# Substitutions in a minibinder against a bacterial four-helix bundle

The target was a four-helix bundle protein from Gammaproteobacteria, possibly one domain of a larger protein. Its site lay along helices that presented hydrophobic side chains among charged and polar ones.

Target sequence: MNTDRLSERQRVANLLIWQSALRIAGLVNLGAISSVRRALETYLLCSQRGLECLHTLQPGDPPEKWVIAHIDMASEYVERSWQDFRNNLQILLLTQDEALMWLAKIEKTLSNR

Starting 91-residue minibinder: MEKETKKAFIALIDKAIEHADDDDGLDNMETLLTAVAAYLAANYDYDDEDIKKIIKIVSKANHKQAEIYGDDKKLKKALKKALKEIKEVLQ

The predicted pose of the binder on its target:
Amino acid sequence: MNTDRLSERQRVANLLIWQSALRIAGLVNLGAISSVRRALETYLLCSQRGLECLHTLQPGDPPEKWVIAHIDMASEYVERSWQDFRNNLQILLLTQDEALMWLAKIEKTLSNR
Amino acid sequence: MEKETKKAFIALIDKAIEHADDDDGLDNMETLLTAVAAYLAANYDYDDEDIKKIIKIVSKANHKQAEIYGDDKKLKKALKKALKEIKEVLQ
Repeated sequence: MNTDRLSERQRVANLLIWQSALRIAGLVNLGAISSVRRALETYLLCSQRGLECLHTLQPGDPPEKWVIAHIDMASEYVERSWQDFRNNLQILLLTQDEALMWLAKIEKTLSNR
Repeated sequence: MEKETKKAFIALIDKAIEHADDDDGLDNMETLLTAVAAYLAANYDYDDEDIKKIIKIVSKANHKQAEIYGDDKKLKKALKKALKEIKEVLQ
């Protein structure tokens, strides 16, 4: 391998490093935006449905009916929050897989593989 | 997942496979795999079985790319296979 070939491998490795940095930054930003969007959607949806549920309650209703309504609202919030967590976890795993793939590409480029 | 979204992804997959031999064909197929997984993870619930299958296909393809990087012939075959598997899930 002459000097021109080694210099070309270093150039390719530098381009891969920048390409990977941009790709990972994009995935991190997507994950952050998705997390905020999901949290806001869950808050707004659960608030809207909670208000609709409370509108079915009347001042003379037994305390038991008020407790059940609260439990229903809390249950929906927990269920949707769990779904949000699973989706956020998937974006994190995808970002990790992407990072490992780019590290392998850079290593192989520098080691002439 | 909406029917129009499925059609759009299938069209993109067909186009990427059709142009796989172009100068940037490998980069385009790789980018499409990541874009599909990221789009689905960001916009759909993971408890959808089709969404889980597609994200798993992309993750497997990313690990395979790391293993065979440098062999363009094997890489092209692996990326085409992954895109075809995604297309079958969408259909």

The binder's second helix lay against the target's Leu30 and Leu94, the following loop met the target's Arg86, Asn87 and Gln90, and the third helix crossed the target's Met101 toward Lys105 and Lys108. All structures and outcomes here came from computational prediction, not from an assay.

Each step made substitutions in the running best, initially the starting design, and these were carried forward only if the modelled interface improved.

## Step 1: N43W, Q65W and Y69E

In the binder, Asn43 grazed the target's Arg37 and Arg38, Gln65 rested on target Met101, and Tyr69 lay against target Lys105 and Lys108. With two tryptophans and a glutamate in their places, the modelled interface deteriorated. The variant could not be placed reliably; losing the ring that covered the lysines was one possible cause.

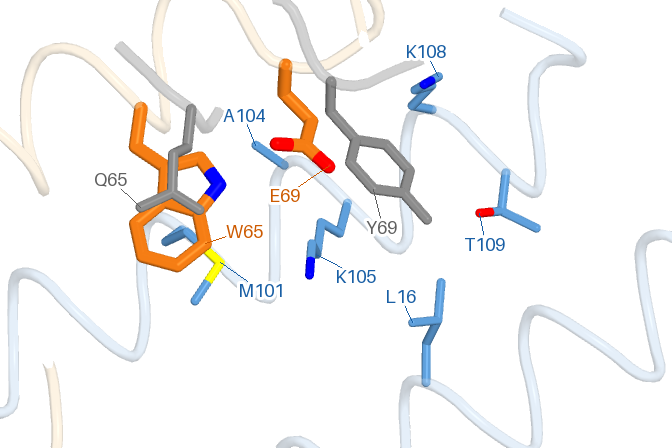
Y69E and Q65W near target Met101, Lys105 and Lys108, with old side chains gray, new ones orange and target residues blue. Only one of the repeated predictions is pictured each time, with dashes for its possible hydrogen bonds; the discussion ignores those that don't recur across predictions.

## Step 2: A41L, Y44W and Y69F

The backbones of binder Ala41 and Tyr44 hydrogen-bonded to target Arg38, the latter also to Asn87, while Tyr69 covered the target lysines. Enlarging the first two and removing the hydroxyl from the third was predicted to impair binding. No dependable pose emerged, so crowding could not be distinguished from a need for the hydroxyl.

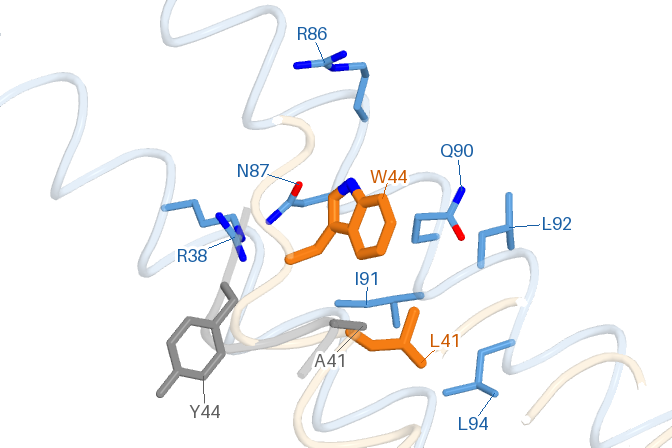
A41L and Y44W, overlaid on the earlier pose, near target Arg38, Asn87 and Ile91.

## Step 3: A42H, D45N and Y69V

Binder Ala42 touched target Leu30 and bonded through its backbone to target Ser34, Arg37 and Arg38. Binder Asp45 formed a salt bridge with that same Arg38. When both were replaced along with Tyr69, the modelled interface deteriorated. The binder's position became uncertain, perhaps because a charge pair and an aromatic contact were removed together.

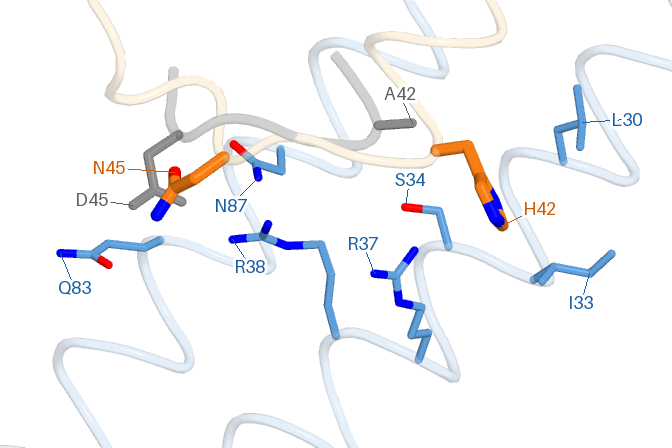
A42H and D45N beside target Leu30, Arg37 and Arg38.

## Step 4: A42E, Y46F and Q65E

Glutamates replaced binder Ala42 and Gln65, which touched target Leu30 and Met101 respectively. Phenylalanine replaced Tyr46, which met target Asn87 and Gln90. The combination was predicted to impair binding and gave no trustworthy pose. Carboxylates are costly to strip of water, so they may have suited these hydrophobic neighbors poorly.

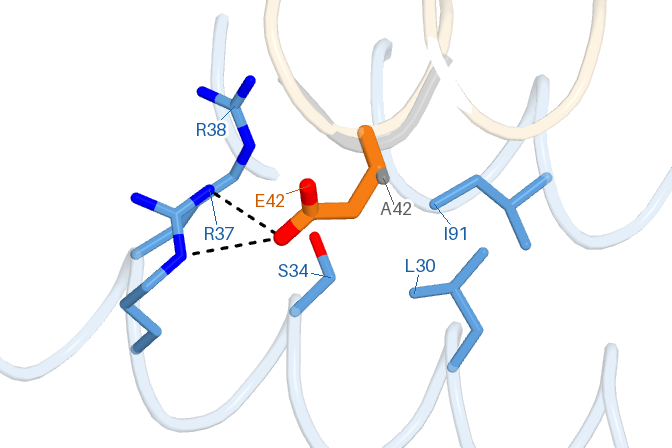
A42E among target Leu30, Ser34, Arg37 and Arg38.

## Step 5: T34S and N62R

Binder Thr34 hydrogen-bonded to target Glu98, and Asn62 leaned on target Met101. With serine and arginine there, the modelled interface improved, and the variant became the running best.

Arg62 lay along target Asp97 and Met101 and formed a salt bridge with Glu98, while binder Ser34 bonded to target Arg23. The pose shifted, bringing binder Tyr44 against target Ile91 and separating binder Glu30 from target Lys105. A long, positive side chain plausibly suited a methionine bordered by acids, although neither substitution was tested alone.

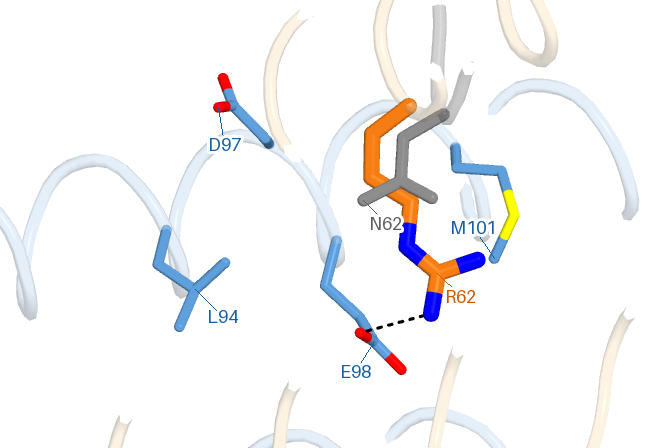
N62R beside target Asp97, Glu98 and Met101.

## Step 6: A42Y, R62Q and Q65V

Binder Ala42 still touched target Leu30, Arg62 paired with target Glu98, and Gln65 rested on target Met101. Their replacement was predicted to improve binding, and all three substitutions were carried forward.

Tyr42 lay against target Arg37, Gln62 reached Glu98 with a hydrogen bond, and Val65 kept the methionine contact. Binder Glu30 also regained its salt bridge to target Lys105. Added packing may have outweighed the charge lost at position 62.

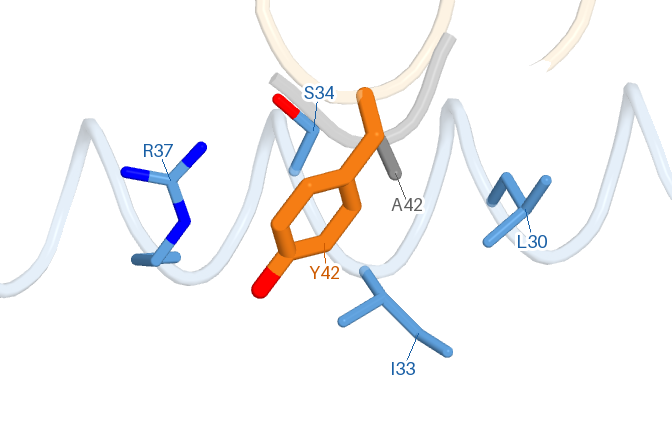
A42Y with target Leu30, Ile33, Ser34 and Arg37.

## Step 7: Y44F, Y46V and Y69S

Among the binder's tyrosines, Tyr44 contacted target Arg38, Asn87 and Gln90, Tyr46 bonded to target Gln83, Arg86 and Asn87, and Tyr69 covered the target lysines. After these substitutions the modelled interface deteriorated sharply, leaving no reliable pose. The rings lost at 46 and 69 seemed likelier causes than the hydroxyl lost at 44.

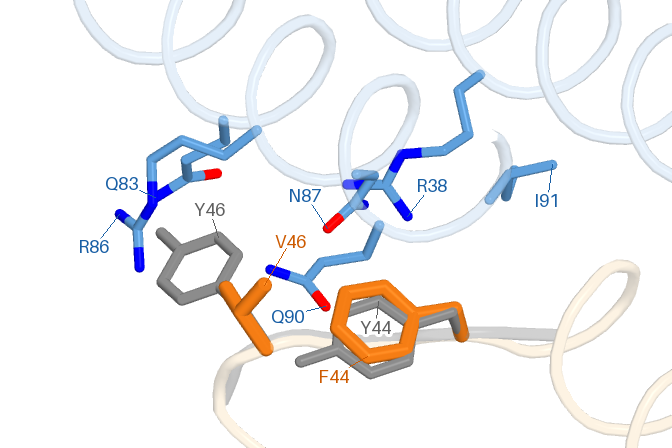
Y44F and Y46V near target Arg86, Asn87 and Gln90.

## Step 8: A38D, L40Q and E67K

Binder Ala38 only brushed target Leu27 and Leu30, as Leu40 did target Leu94, and the Glu67 backbone bonded to target Lys108. The substitutions were predicted to impair binding.

Asp38 gained a salt bridge with target Arg23 but sat near the like-charged Glu98, and binder Ser34 lost its bond to Arg23. Gln40 made no steady contact, and Lys67 scarcely reached Lys108. The new charge pair apparently did not repay these costs.

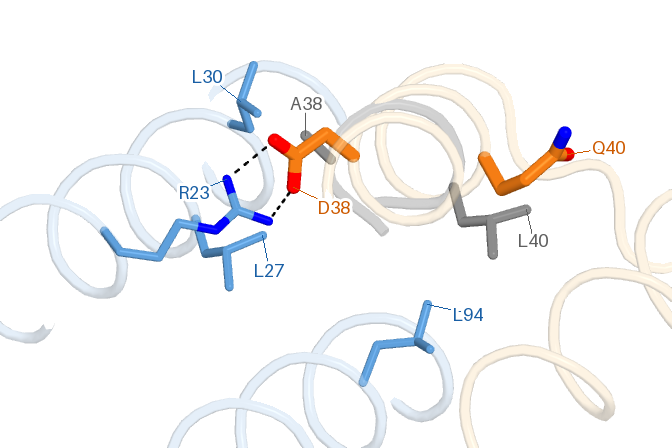
A38D and L40Q with target Arg23, Leu27, Leu30 and Leu94.

## Step 9: A38I, H63N and Y69Q

Binder Ala38 lightly touched the target leucines and His63 grazed target Asp97, whereas Tyr69 lay on target Lys105 and Lys108. Replacing them was predicted to impair binding severely. No pose was dependable enough to explain why, though the same uncertainty had followed every variant lacking Tyr69.

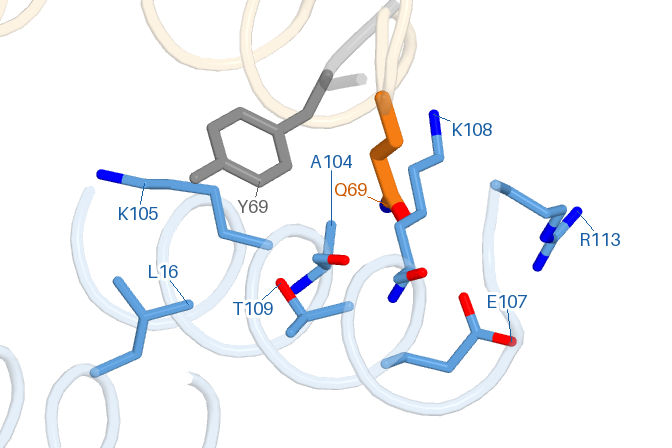
Y69Q, overlaid on the earlier pose, near target Lys105 and Lys108.

## Step 10: Y42Q, D45S and Q62I

Binder Tyr42 rested on target Arg37, Asp45 now merely grazed target Asn87, and Gln62 hydrogen-bonded to target Glu98. The modelled interface deteriorated greatly with these substitutions, and the binder found no clear position. Isoleucine's side chain cannot donate a hydrogen bond and glutamine lacks a broad ring, so either change could have contributed.

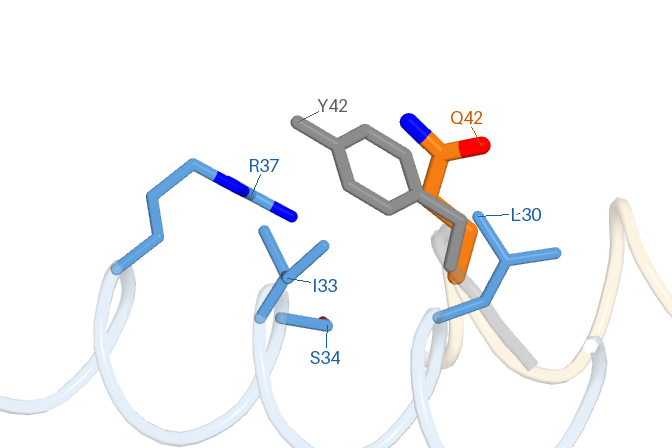
Y42Q, overlaid on the earlier pose, beside target Leu30, Ile33 and Arg37.

## Step 11: Y44F, Q62K and I68L

Binder Tyr44 lay against target Asn87 and Gln90, Gln62 bonded to target Glu98, and Ile68 skimmed target Lys108. Here the modelled interface improved, giving a new running best.

Phe44 kept the packing, though not the backbone bond to target Arg38, and Leu68 remained peripheral. Lys62 restored a salt bridge to Glu98 while lying on target Met101, a plausible source of the gain. The result also suggested that Y44F had not driven the decline in step 7.

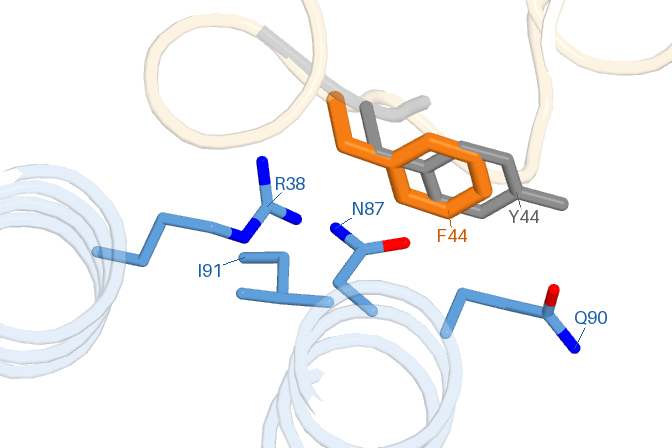
Y44F among target Arg38, Asn87, Gln90 and Ile91.

## Step 12: A41N, I55A and K62R

Binder Ala41 sat loosely among target residues including Leu27, Ile91 and Thr95. Ile55 touched target Leu94, and Lys62 paired with target Glu98. This set was predicted to improve binding and joined the running best.

Asn41 fitted against Leu27 and Ile91, hydrogen-bonding to the Leu27 backbone and to Thr95. Ala55 still touched Leu94, Arg62 kept the salt bridge, and binder Tyr42 gained a hydrogen bond to target Arg37. A polar group can suit a largely hydrophobic hollow when it finds bonding partners there, which may explain part of this shared gain.

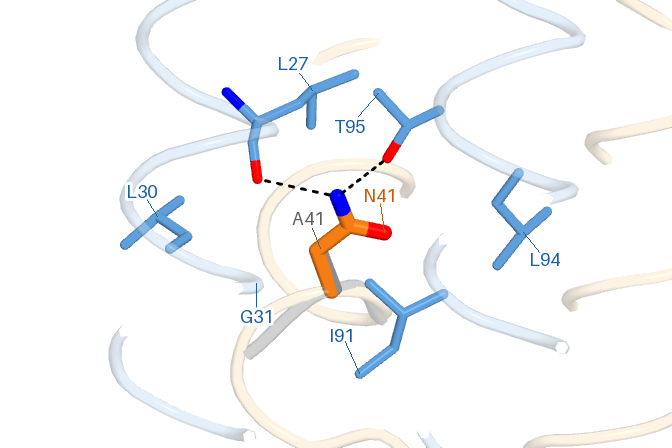
A41N among target Leu27, Ile91 and Thr95.

## Step 13: E30P and N41S

Binder Glu30 paired with target Lys105, and Asn41 bridged target Leu27 and Thr95. With proline and serine in their places, the modelled interface deteriorated markedly and no reliable pose remained. Proline removed the charge and may have distorted the helix, while serine was probably too short to span the hollow.

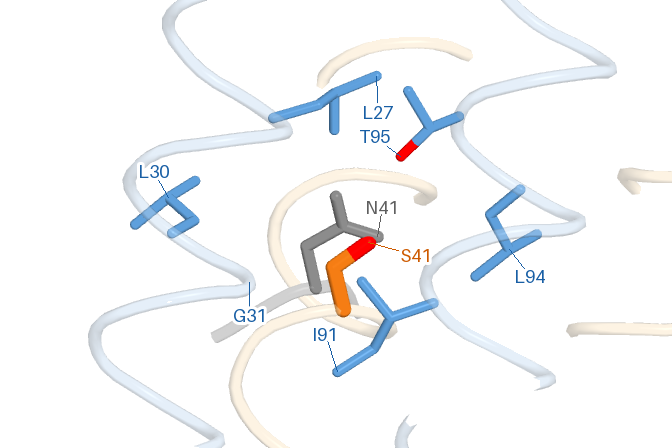
N41S near target Leu27, Ile91 and Thr95.

## Step 14: Y46P and H63E

Binder Tyr46 lay on target Arg86 and Gln90, its backbone bonded to Asn87, while His63 hardly reached target Asp97. The pair of substitutions was predicted to impair binding greatly. Pro46 touched Asn87 without the hydrogen bond, and Glu63 had no lasting contact. Proline lacks a backbone NH and restricts loop shape, either of which could have mattered.

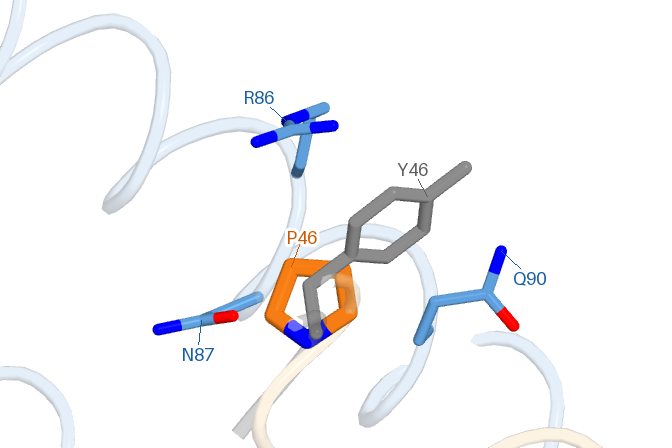
Y46P beside target Arg86, Asn87 and Gln90.

## Step 15: S34A, E67L and G70S

Binder Ser34 bonded to target Arg23, the Glu67 backbone bonded to target Lys108, and Gly70 grazed target Arg113. The modelled interface was essentially unchanged by the substitutions, so the running best stood.

Ala34 lost its hydrogen bond, Ser70 gained one to the Arg113 backbone, and Leu67 preserved the backbone bond. Binder Asp47 also lost a salt bridge to target Arg86. These changes were either minor or offset one another.

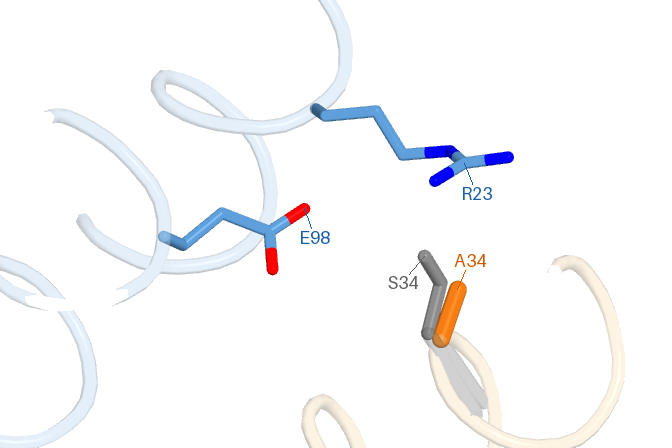
S34A with target Arg23 and Glu98.

## Step 16: A38V, D45H and Y46F

Binder Ala38 brushed target Leu27 and Leu30, Asp45 brushed target Asn87, and Tyr46 rested on target Arg86 and Gln90. Changing them was predicted to impair binding substantially.

Phe46 kept its backbone bond but lost the packing. Val38 reached Leu30, while binder Tyr42 lost its hold on target Leu30 and Ile33 and its hydrogen bond to Arg37. Extra bulk at 38 may have displaced that tyrosine, which lay one helical turn away.

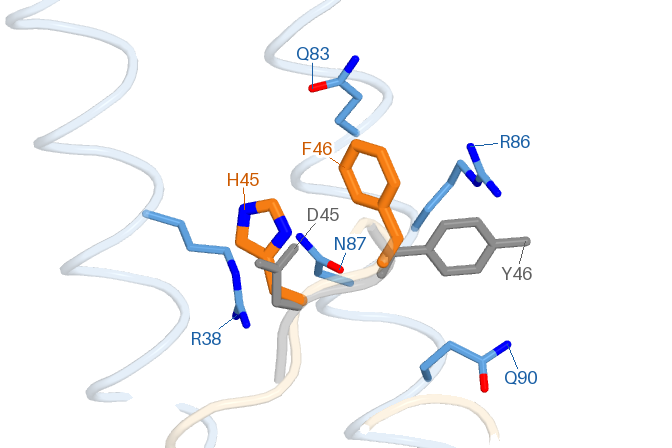
Y46F and D45H near target Arg38, Arg86, Asn87 and Gln90.

## Step 17: F44G, Y46T and L68H

Binder Phe44 covered target Asn87, Gln90, Ile91 and Leu94, Tyr46 met target Arg86, Asn87 and Gln90, and Leu68 skimmed target Lys108. Predicted binding stayed about the same, and the substitutions were not kept.

Thr46 retained the packing and backbone bond and added a hydrogen bond to Asn87. The Gly44 backbone bonded to target Arg38, and His68 stayed peripheral. New packing by binder Ala55 and Val58 may have helped offset the missing rings.

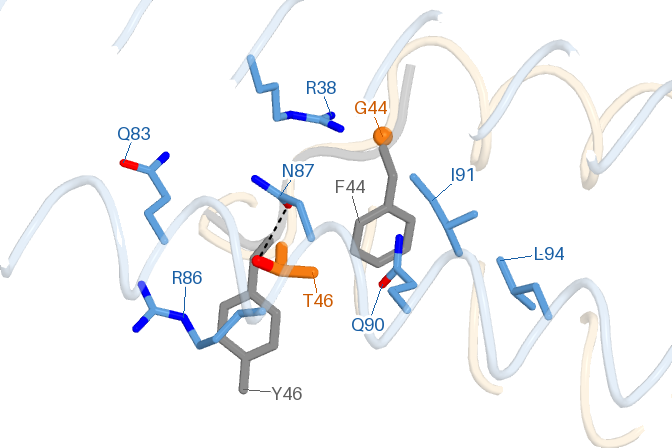
Y46T and F44G with target Arg38, Arg86, Asn87 and Gln90.

## Step 18: S34Q, A38I and N41F

Binder Ser34 bonded to target Arg23, Ala38 lay near target Leu30, and Asn41 bonded to target Leu27 and Thr95. When all three were enlarged, the modelled interface deteriorated.

Gln34 and Phe41 touched the same partners without hydrogen bonds. Ile38 pressed on Leu30, and binder Tyr42 lost contact with target Ile33. Added hydrophobic bulk apparently could not replace well-placed polar bonds.

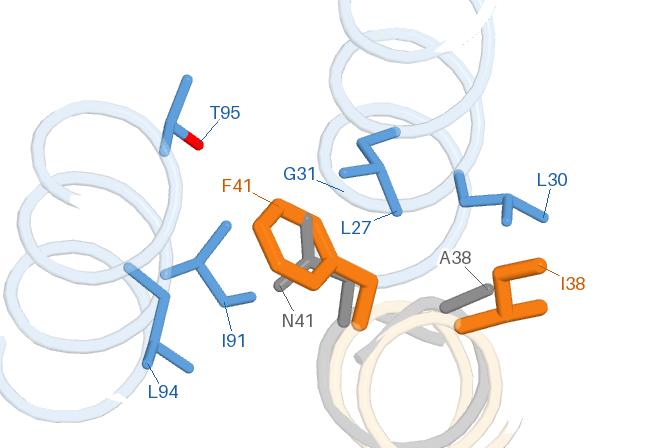
N41F and A38I among target Leu27, Leu30, Ile91 and Thr95.

## Step 19: E30R, E67Q and L68M

Binder Glu30 paired with target Lys105, while the Glu67 backbone and, faintly, Leu68 met target Lys108. These substitutions were predicted to impair binding severely, and the variant could not be positioned with confidence. Repulsion between Arg30 and Lys105 was a likely contributor, since positions 67 and 68 had tolerated other changes.

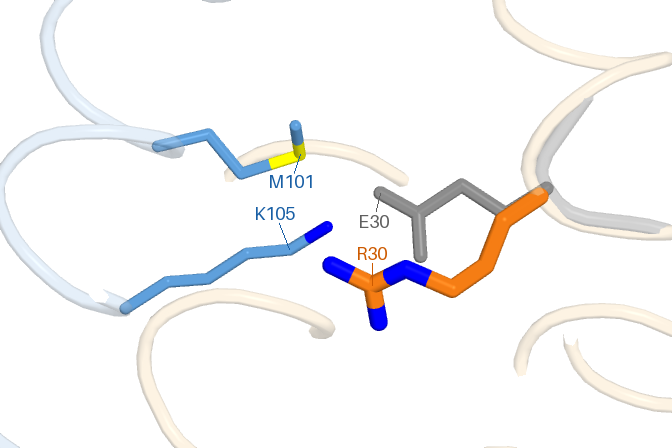
E30R, overlaid on the earlier pose, near target Met101 and Lys105.

## The design with T34S, A41N, A42Y, Y44F, I55A, N62R, Q65V and I68L

The overall best was the design from step 12, which built on steps 5, 6 and 11. Its interface was modelled with confidence and was greatly improved over the start.

Final sequence: MEKETKKAFIALIDKAIEHADDDDGLDNMETLLSAVAAYLNYNFDYDDEDIKKIAKIVSKARHKVAELYGDDKKLKKALKKALKEIKEVLQ

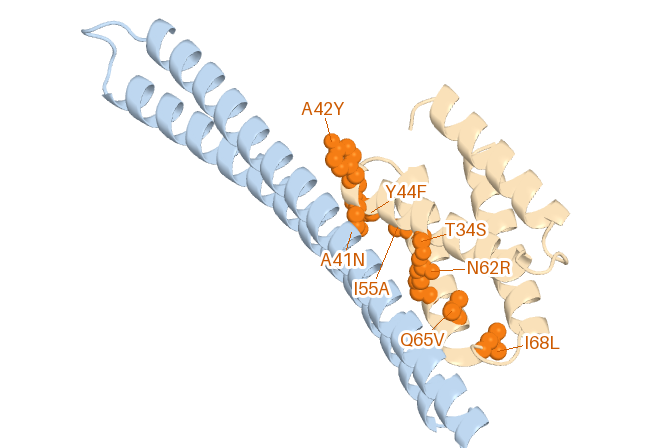
The final complex, with the target pale blue, the binder pale orange and side chains that differ from the start as orange spheres.

Because substitutions always came in groups, the preferences at single positions remained inferences. On the binder's second helix, the predictions favored asparagine at 41, bonding within the hollow between target Leu27 and Thr95, and tyrosine at 42, lying across target Leu30, Ile33 and Arg37. On the third helix they favored a long hydrogen-bond donor at 62, such as arginine or lysine, reaching target Glu98, with binder Val65 and Ala66 against target Met101.

Toward the edges, the predictions favored an acid at binder position 30 and tyrosine at 69 beside the target lysines. Position 46 did best with both side-chain packing and a backbone bond to target Asn87, as tyrosine or threonine supplied, while 44 and 68 were more permissive. The changes to avoid, on these predictions, were proline at 30 or 46, a positive charge at 30, side chains larger than alanine at 38, hydrophobic bulk at 41, and the loss of Tyr42 or Tyr69.